The surface this nanobody covered on its target, a bacterial DUF2190 family protein, was a largely hydrophobic patch of strands and loops, taking in a glutamate and the chain's C-terminal tail. No binding measurements enter this account: every structure and outcome was predicted.

Target sequence: MAYEYDGDVIQYTPATGVAAGEAVVVGSIVGVASRPIAANELGNLNVEGIFSITAPAGVIAQGSKVYLYQGQAVTGSTGTAMGFAAKAKASGDATVSVLLVPGA

Starting nanobody, numbered sequentially rather than by an antibody scheme: QVQLVESGGGLVRTGGSLRLSCAASGSTAGIVITKWYRQAPGLQREWIATIYISGMTRYASSVEGRFTGSRENEETVYLYLNNLEPEDTAVYYCEVFTVLRDRNYWGQGTQVTVSS

Folding the sequences together gives this model.
Amino acid sequence: MAYEYDGDVIQYTPATGVAAGEAVVVGSIVGVASRPIAANELGNLNVEGIFSITAPAGVIAQGSKVYLYQGQAVTGSTGTAMGFAAKAKASGDATVSVLLVPGA
Amino acid sequence: QVQLVESGGGLVRTGGSLRLSCAASGSTAGIVITKWYRQAPGLQREWIATIYISGMTRYASSVEGRFTGSRENEETVYLYLNNLEPEDTAVYYCEVFTVLRDRNYWGQGTQVTVSS
């Protein structure tokens, strides 16, 4: 399988292991690992696309700017900007669909 | 609906420069990602650059260092093509992504021709 050339992935060498589906802060952006990345090994993080990210209780309207803070997608300006809610999140939903936009 | 018009293509000599423009109109609120592609005759469309709403950019290795993308405003993105070579000859397209529609919009392309 050839590499993806759409510019939606960055390379990343984590100091500790990264689980599949985990959102990771790299500088001023957030990436999501599609596969586990072992500590100190080169892996890939997705920086575009829509991912289901753990979120605290509460409503998030579609299109809201979201930040990664302590492993959760939150509104407000605390944490690292990760993108926008791709769908509305109901108060009881445990996750929010996030459209990743680097530096959002 | 978003409509896109690429412009700024033309005929240049090897080593020359051009500035391409991706102009969006219509419901342009919510455009968060703009991408540039090119397609030479008989080849598949090739991704070359991405410009995010934040101003952050990413490039294909084939053009990195020679091409620079920048966002002018909510409606207009530029792609500066420098040190052009004959292999850069192609129709150049832009594509935008919006947060609210999860749909991609494409322009009709602008021709770049690089002569030796």
């Amino acid at each position: 399988m050839a590499y993806e050339y759409d510019g939606d992935v960055i390379q990343y060498t984590p100091a500790t292991g990264v689980a599949a589906g985990e959102a990771v802060v790299v500088g001023s952006i957030v990436g999501v690992a599609s596969r586990p990345i072992a500590a100190n090994e080169l892996g890939n993080l997705n920086v575009e696309g829509i991912f289901s990210i753990t979120a605290p209780a509460g409503v998030i309207a579609q299109g809201s700017k979201v930040y990664l803070y302590q492993g959760q997608a939150v509104t407000g300006s605390t944490g690292t900007a990760m993108g926008f809610a791709a769908k509305a999140k109901a108060s009881g939903d445990a996750t929010v669909s996030v459209l990743l936009v680097p530096g959002a | 609906q978003v409509q896109l018009v690429e412009s700024g293509g033309g005929l240049v000599r090897t080593g020359g420069s051009l500035r391409l423009s991706c102009a969006a109109s219509g419901s342009t609120a919510g455009i968060v990602i703009t991408k540039w592609y090119r397609q030479a005759p008989g080849l598949q469309r090739e991704w070359i650059a991405t410009i995010y709403i934040s101003g952050m950019t990413r490039y294909a290795s084939s053009v990195e260092g020679r091409f620079t993308g920048s966002r002018e405003n909510e409606e207009t993105v530029y792609l500066y093509l420098n040190n052009l070579e004959p292999e850069d000859t192609a129709v150049y397209y832009c594509e935008v992504f919006t947060v609210l529609r999860d749909r991609n919009y494409w322009g009709q392309g602008t021709q770049v021709t690089v002569s030796s």

In the starting model, the binder's CDR1 residues Val32 and Ile33 rested against target Val101, CDR2 lay along the tail, and Val99 in CDR3 met target Phe84 and Leu99. From the framework, Lys35 formed a salt bridge with target Glu48, while Trp47 and Arg58 hydrogen-bonded to backbone near the target's N-terminus. Each candidate was built from and compared with the best design so far, called the parent sequence.

Predicted affinity for the target after the first edit, Y52V, was sharply reduced. In CDR2, Tyr52 had hydrogen-bonded to target Glu48 and packed against Glu48, Val101 and Pro102. With valine, no reliable pose emerged, plausibly because it has neither the ring's reach nor the hydroxyl.

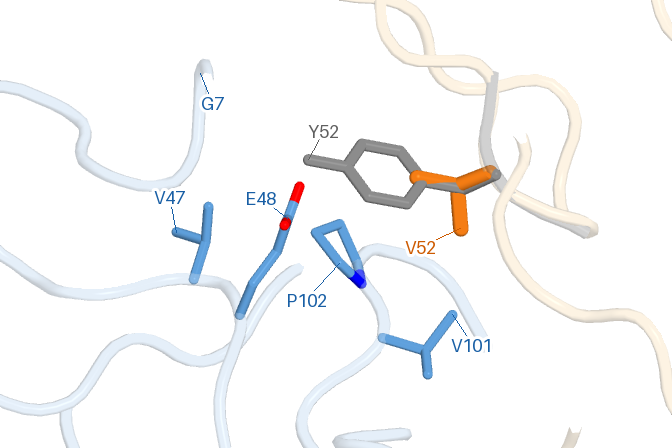
Y52V overlaid on the parent pose, with the old side chain gray, the new one orange, and target residues including Glu48, Val101 and Pro102 blue. Here and below, any dashes link polar atoms that lie close in one sampled model; the text follows the consensus of the predictions, so the two can differ.

The M56N candidate brought a large loss in predicted affinity. Met56, also in CDR2, had lain against target Ile29 and Pro102, and the variant could not be placed with confidence. A short, polar amide is probably a poor partner for those nonpolar side chains.

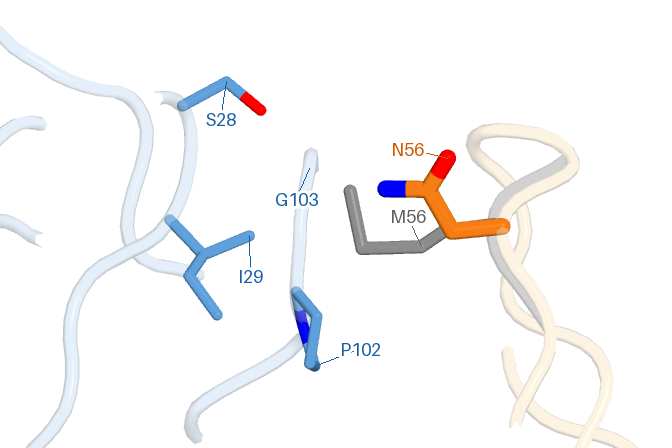
M56N overlaid on the parent pose, near target Ile29 and Pro102.

After S54K+T98D, modelled affinity was much higher. Ser54 in CDR2 had touched target Gly103 and hydrogen-bonded to the backbone of Pro102; lysine gave up that bond and lay along Gly103 and Ala104. In CDR3, Thr98 had grazed target Leu99, whereas aspartate made no lasting contact. Elsewhere, binder Ile33 traded target Glu48 for Leu99, binder Phe97 also gained Leu99, and binder Met56 reached Gly103. This broader packing may explain the gain, though neither edit can be credited alone. Both entered the parent sequence.

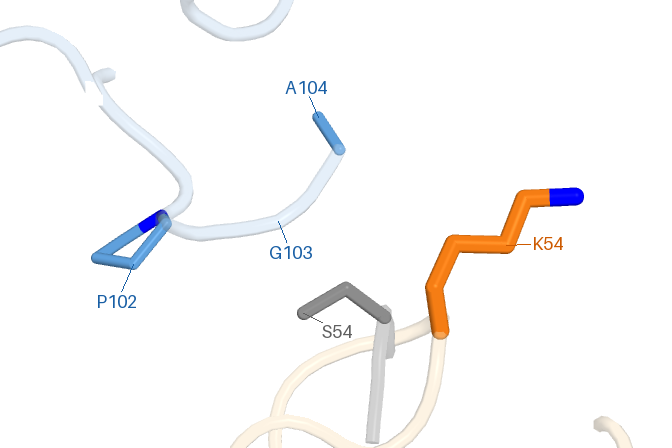
S54K beside target Pro102, Gly103 and Ala104.

Taken together, Y52L+F97V appeared to strongly disfavor predicted binding. The pair removed two aromatic rings, that of Tyr52 beside target Glu48 and the tail, and that of Phe97 in CDR3 on target Leu99. The smaller replacements gave no trustworthy pose, and the parent sequence stood.

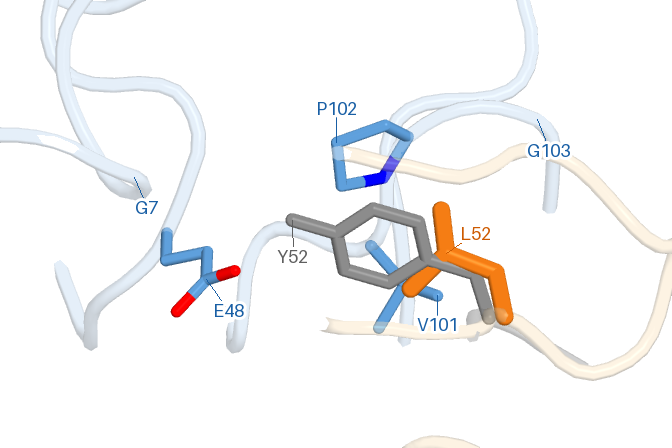
Y52L overlaid on the parent pose, near target Glu48, Val101 and Pro102.

Computed affinity after L100S was reduced. Leu100 in CDR3 had only brushed target Gln62 and Gly63, while serine made a backbone hydrogen bond to Gln62. These contacts do not explain the decline, and leucine stayed.

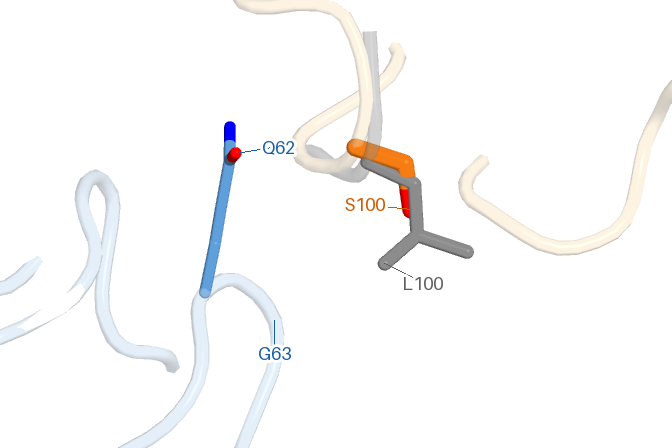
L100S beside target Gln62 and Gly63.

The Y52R+V99A candidate showed a steep drop in predicted affinity. Binder Val99 had packed against target Phe84 and Leu99 and made a backbone hydrogen bond to Gln62. Alanine offers less hydrophobic surface there. Arginine could in principle pair with target Glu48, but may not replace the tyrosine ring against Val101 and Pro102. No dependable pose was found, and the two effects could not be separated.

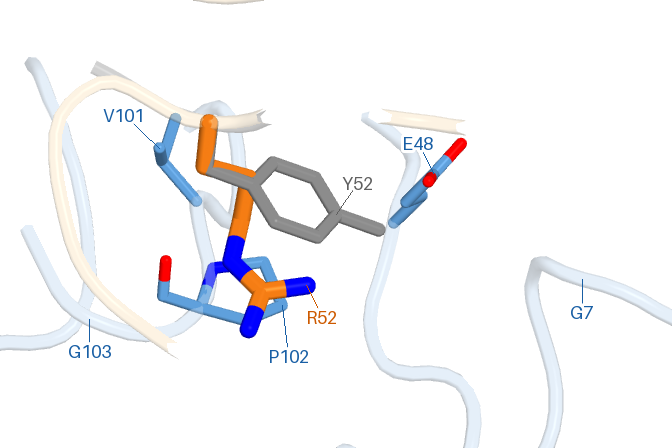
Y52R overlaid on the parent pose, near target Glu48, Val101 and Pro102.

After I53P+D102N, expected affinity was much lower. Ile53 in CDR2 had leaned on target Phe84; proline met Val101 instead. Binder Val32 and Tyr52 both lost target Val101, while binder Lys54 lost Gly103 and came near the like charge of target Lys65. In CDR3, Asp102 had skimmed target Gln62, and asparagine only skimmed Ile50, Gln62 and Ala86. Proline's rigid backbone may have distorted CDR2, although it was not tested alone.

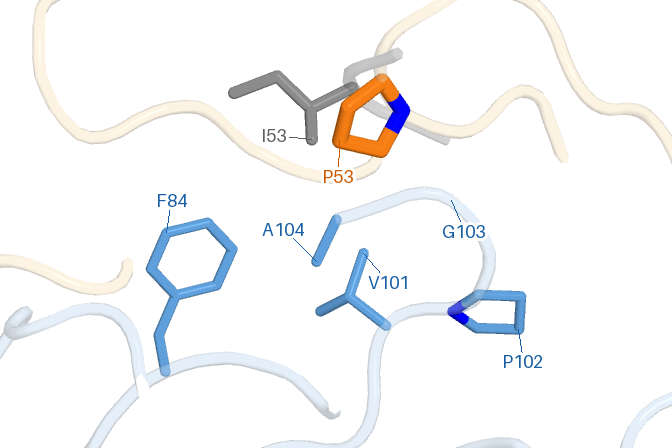
I53P with target Phe84 and Val101 through Ala104.

As a pair, V32I+F97Y appeared to weigh heavily against binding in the model. Ile32 kept valine's contacts with target Phe84 and Val101 and added Leu99, which Tyr97 touched just as phenylalanine had. However, binder Ile33 lost target Leu99, and binder Val99 lost target Phe84. Slightly larger side chains may have crowded their neighbors off a snug patch.

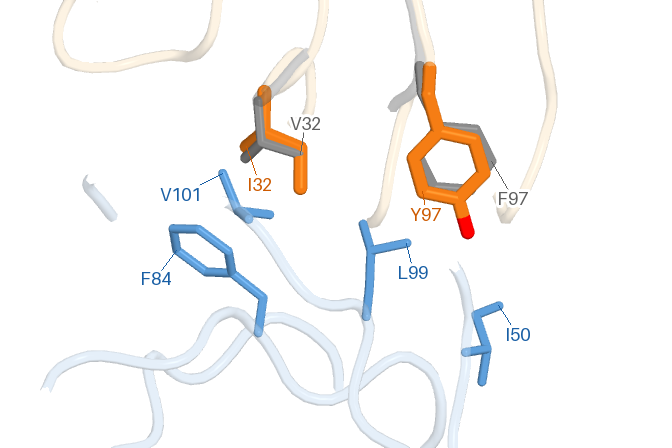
V32I+F97Y among target Ile50, Phe84, Leu99 and Val101.

Predicted affinity after Y52L alone was greatly reduced. No convincing pose remained even with binder Phe97 intact, so this edit was enough for a loss like that of the earlier pair. Leucine is hydrophobic, but cannot supply tyrosine's hydrogen bond to target Glu48 or its flat face against Val101 and Pro102.

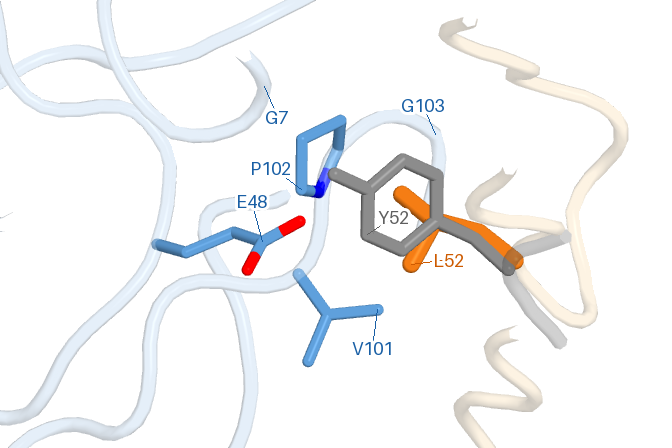
Y52L overlaid on the parent pose, with target Glu48 and Val101 through Gly103.

The M56H candidate gave a large predicted affinity loss. Methionine had spanned target Ile29, Pro102 and Gly103, and with histidine the binder's placement was uncertain. Alongside the asparagine result, this suggested that the site favors a flexible, nonpolar chain.

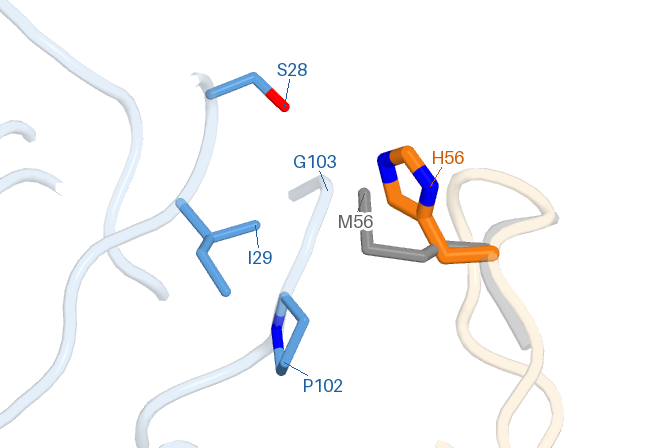
M56H overlaid on the parent pose, near target Ile29, Pro102 and Gly103.

After T50L+V99Y, computed affinity was far lower. Thr50 in CDR2 had made only glancing contact with target Glu48, while Val99 had fitted against target Phe84 and Leu99. Leucine beside a charge or tyrosine in a valine-sized space could each be disruptive, but no reliable pose emerged to suggest which.

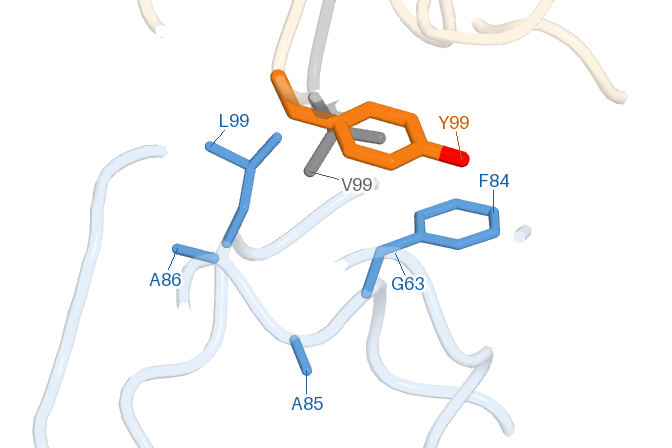
V99Y overlaid on the parent pose, near target Phe84 and Leu99.

In combination, Y52K+K54T appeared to strongly disfavor modelled binding. Lysine replaced the ring beside target Glu48, and threonine shortened the side chain along target Gly103 and Ala104. The complex could not be modelled with confidence. As with arginine, offering the glutamate a positive charge did not suffice, though both candidates carried a second edit.

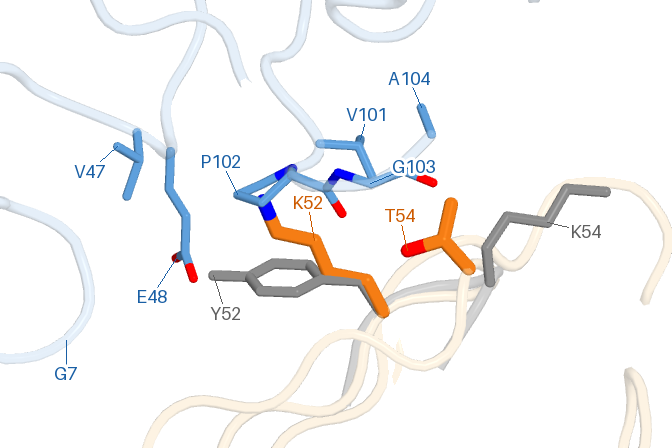
Y52K+K54T overlaid on the parent pose, with target Glu48 and Val101 through Ala104.

Expected affinity after I33A fell sharply. Ile33 had bridged target Leu99 and Val101, and trimming it to a methyl group left no credible pose. Its hydrophobic bulk probably helped seat CDR1.

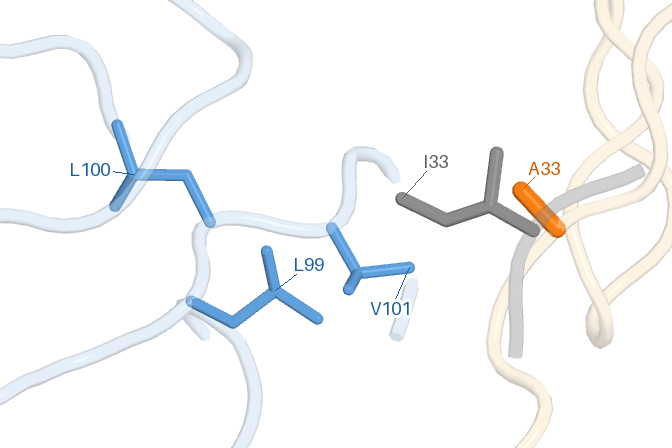
I33A overlaid on the parent pose, near target Leu99, Leu100 and Val101.

The K54Y candidate came with a large loss of predicted affinity. Tyrosine touched target Gly103 and Ala104 as lysine had, but binder Val32 lost target Val101 and binder Met56 lost target Ile29. Accommodating the ring may have loosened the packing elsewhere.

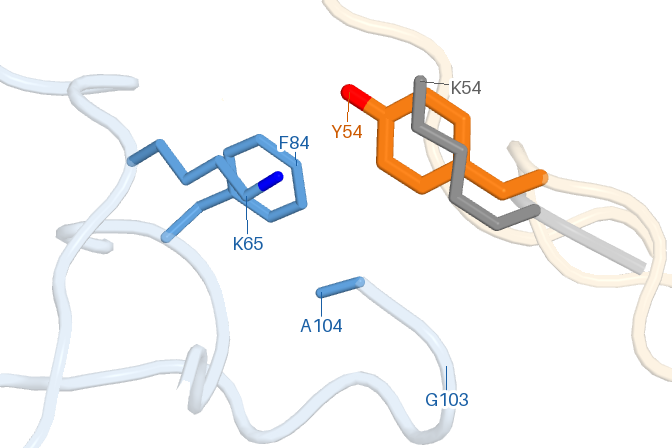
K54Y with target Lys65, Phe84, Gly103 and Ala104.

After D102V, predicted affinity was higher. Aspartate had lightly touched target Gln62; valine brushed Ile50, Gln62 and Ala86, while binder Ile33 lost target Leu99. Such faint contacts do not settle the cause, though removing a charge beside a partly nonpolar surface may have helped. The edit joined the parent sequence.

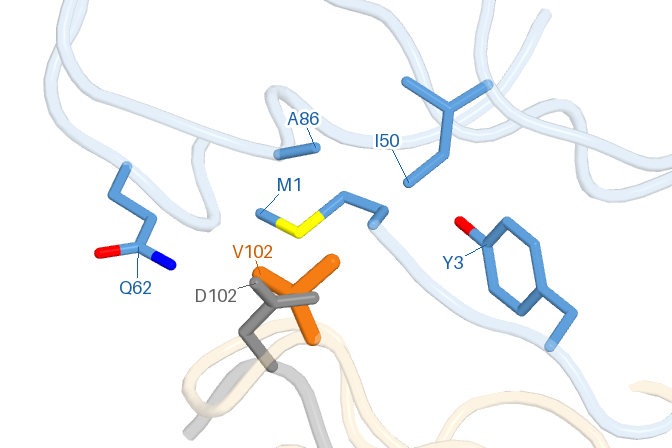
D102V near target Ile50, Gln62 and Ala86.

Taken together, I33G+Y52D appeared highly unfavorable for predicted binding. Glycine removed the side chain that had rested on target Val101, and aspartate swapped the tyrosine for a negative charge likely to repel target Glu48. No secure pose was found, and neither edit was kept.

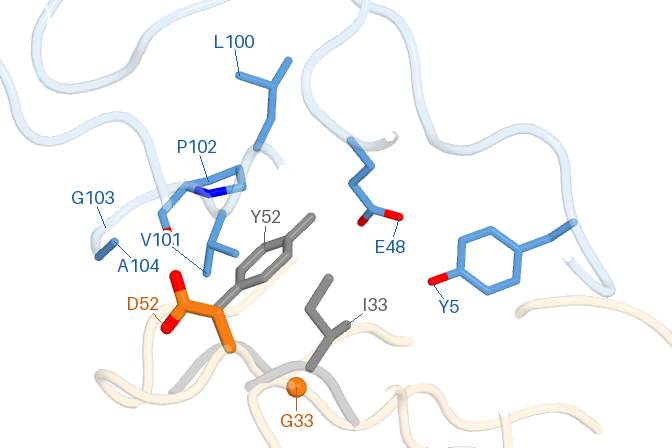
I33G+Y52D overlaid on the parent pose, near target Glu48, Val101 and Pro102.

The best design overall carried S54K+T98D+D102V, with a confidently modelled interface and much better predicted binding than the start.

Final sequence: QVQLVESGGGLVRTGGSLRLSCAASGSTAGIVITKWYRQAPGLQREWIATIYIKGMTRYASSVEGRFTGSRENEETVYLYLNNLEPEDTAVYYCEVFDVLRVRNYWGQGTQVTVSS

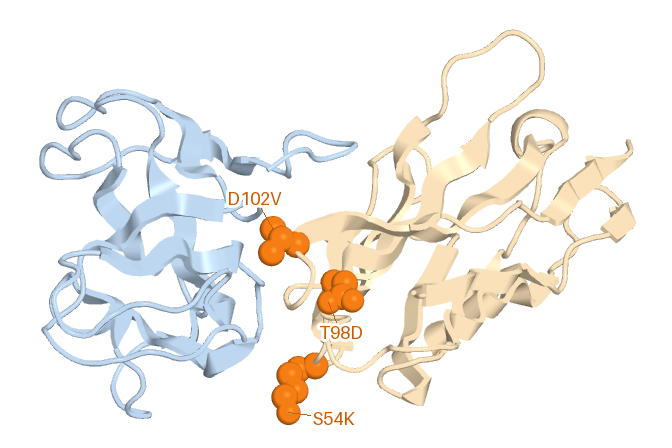
The final complex, with the target pale blue, the binder pale orange and the side chains of S54K+T98D+D102V as orange spheres.

Against this target, the predictions favored a binder that covers the hydrophobic patch closely while giving Glu48 polar partners. Binder Tyr52 did both, supported by the Lys35 salt bridge, and every candidate that replaced it fared far worse. Around it, the favored side chains were nonpolar and closely sized: binder Val32, Ile53 and Val99 on target Phe84, binder Val32 and Ile33 on Val101, binder Phe97 and Val99 on Leu99, and the binder's flexible Met56 across Ile29 and the tail.

At the edges, the models preferred binder Lys54 against target Ala104, introduced together with binder Asp98, and nonpolar Leu100 and Val102 in CDR3, whose backbone at positions 99 and 100 hydrogen-bonded to target Gln62. They argued against shrinking binder Ile33, putting polar residues at 56 or 100, and placing a bulky ring at 54. On the weaker evidence of paired edits, they also discouraged proline at 53 and extra bulk at 32, 50, 97 or 99.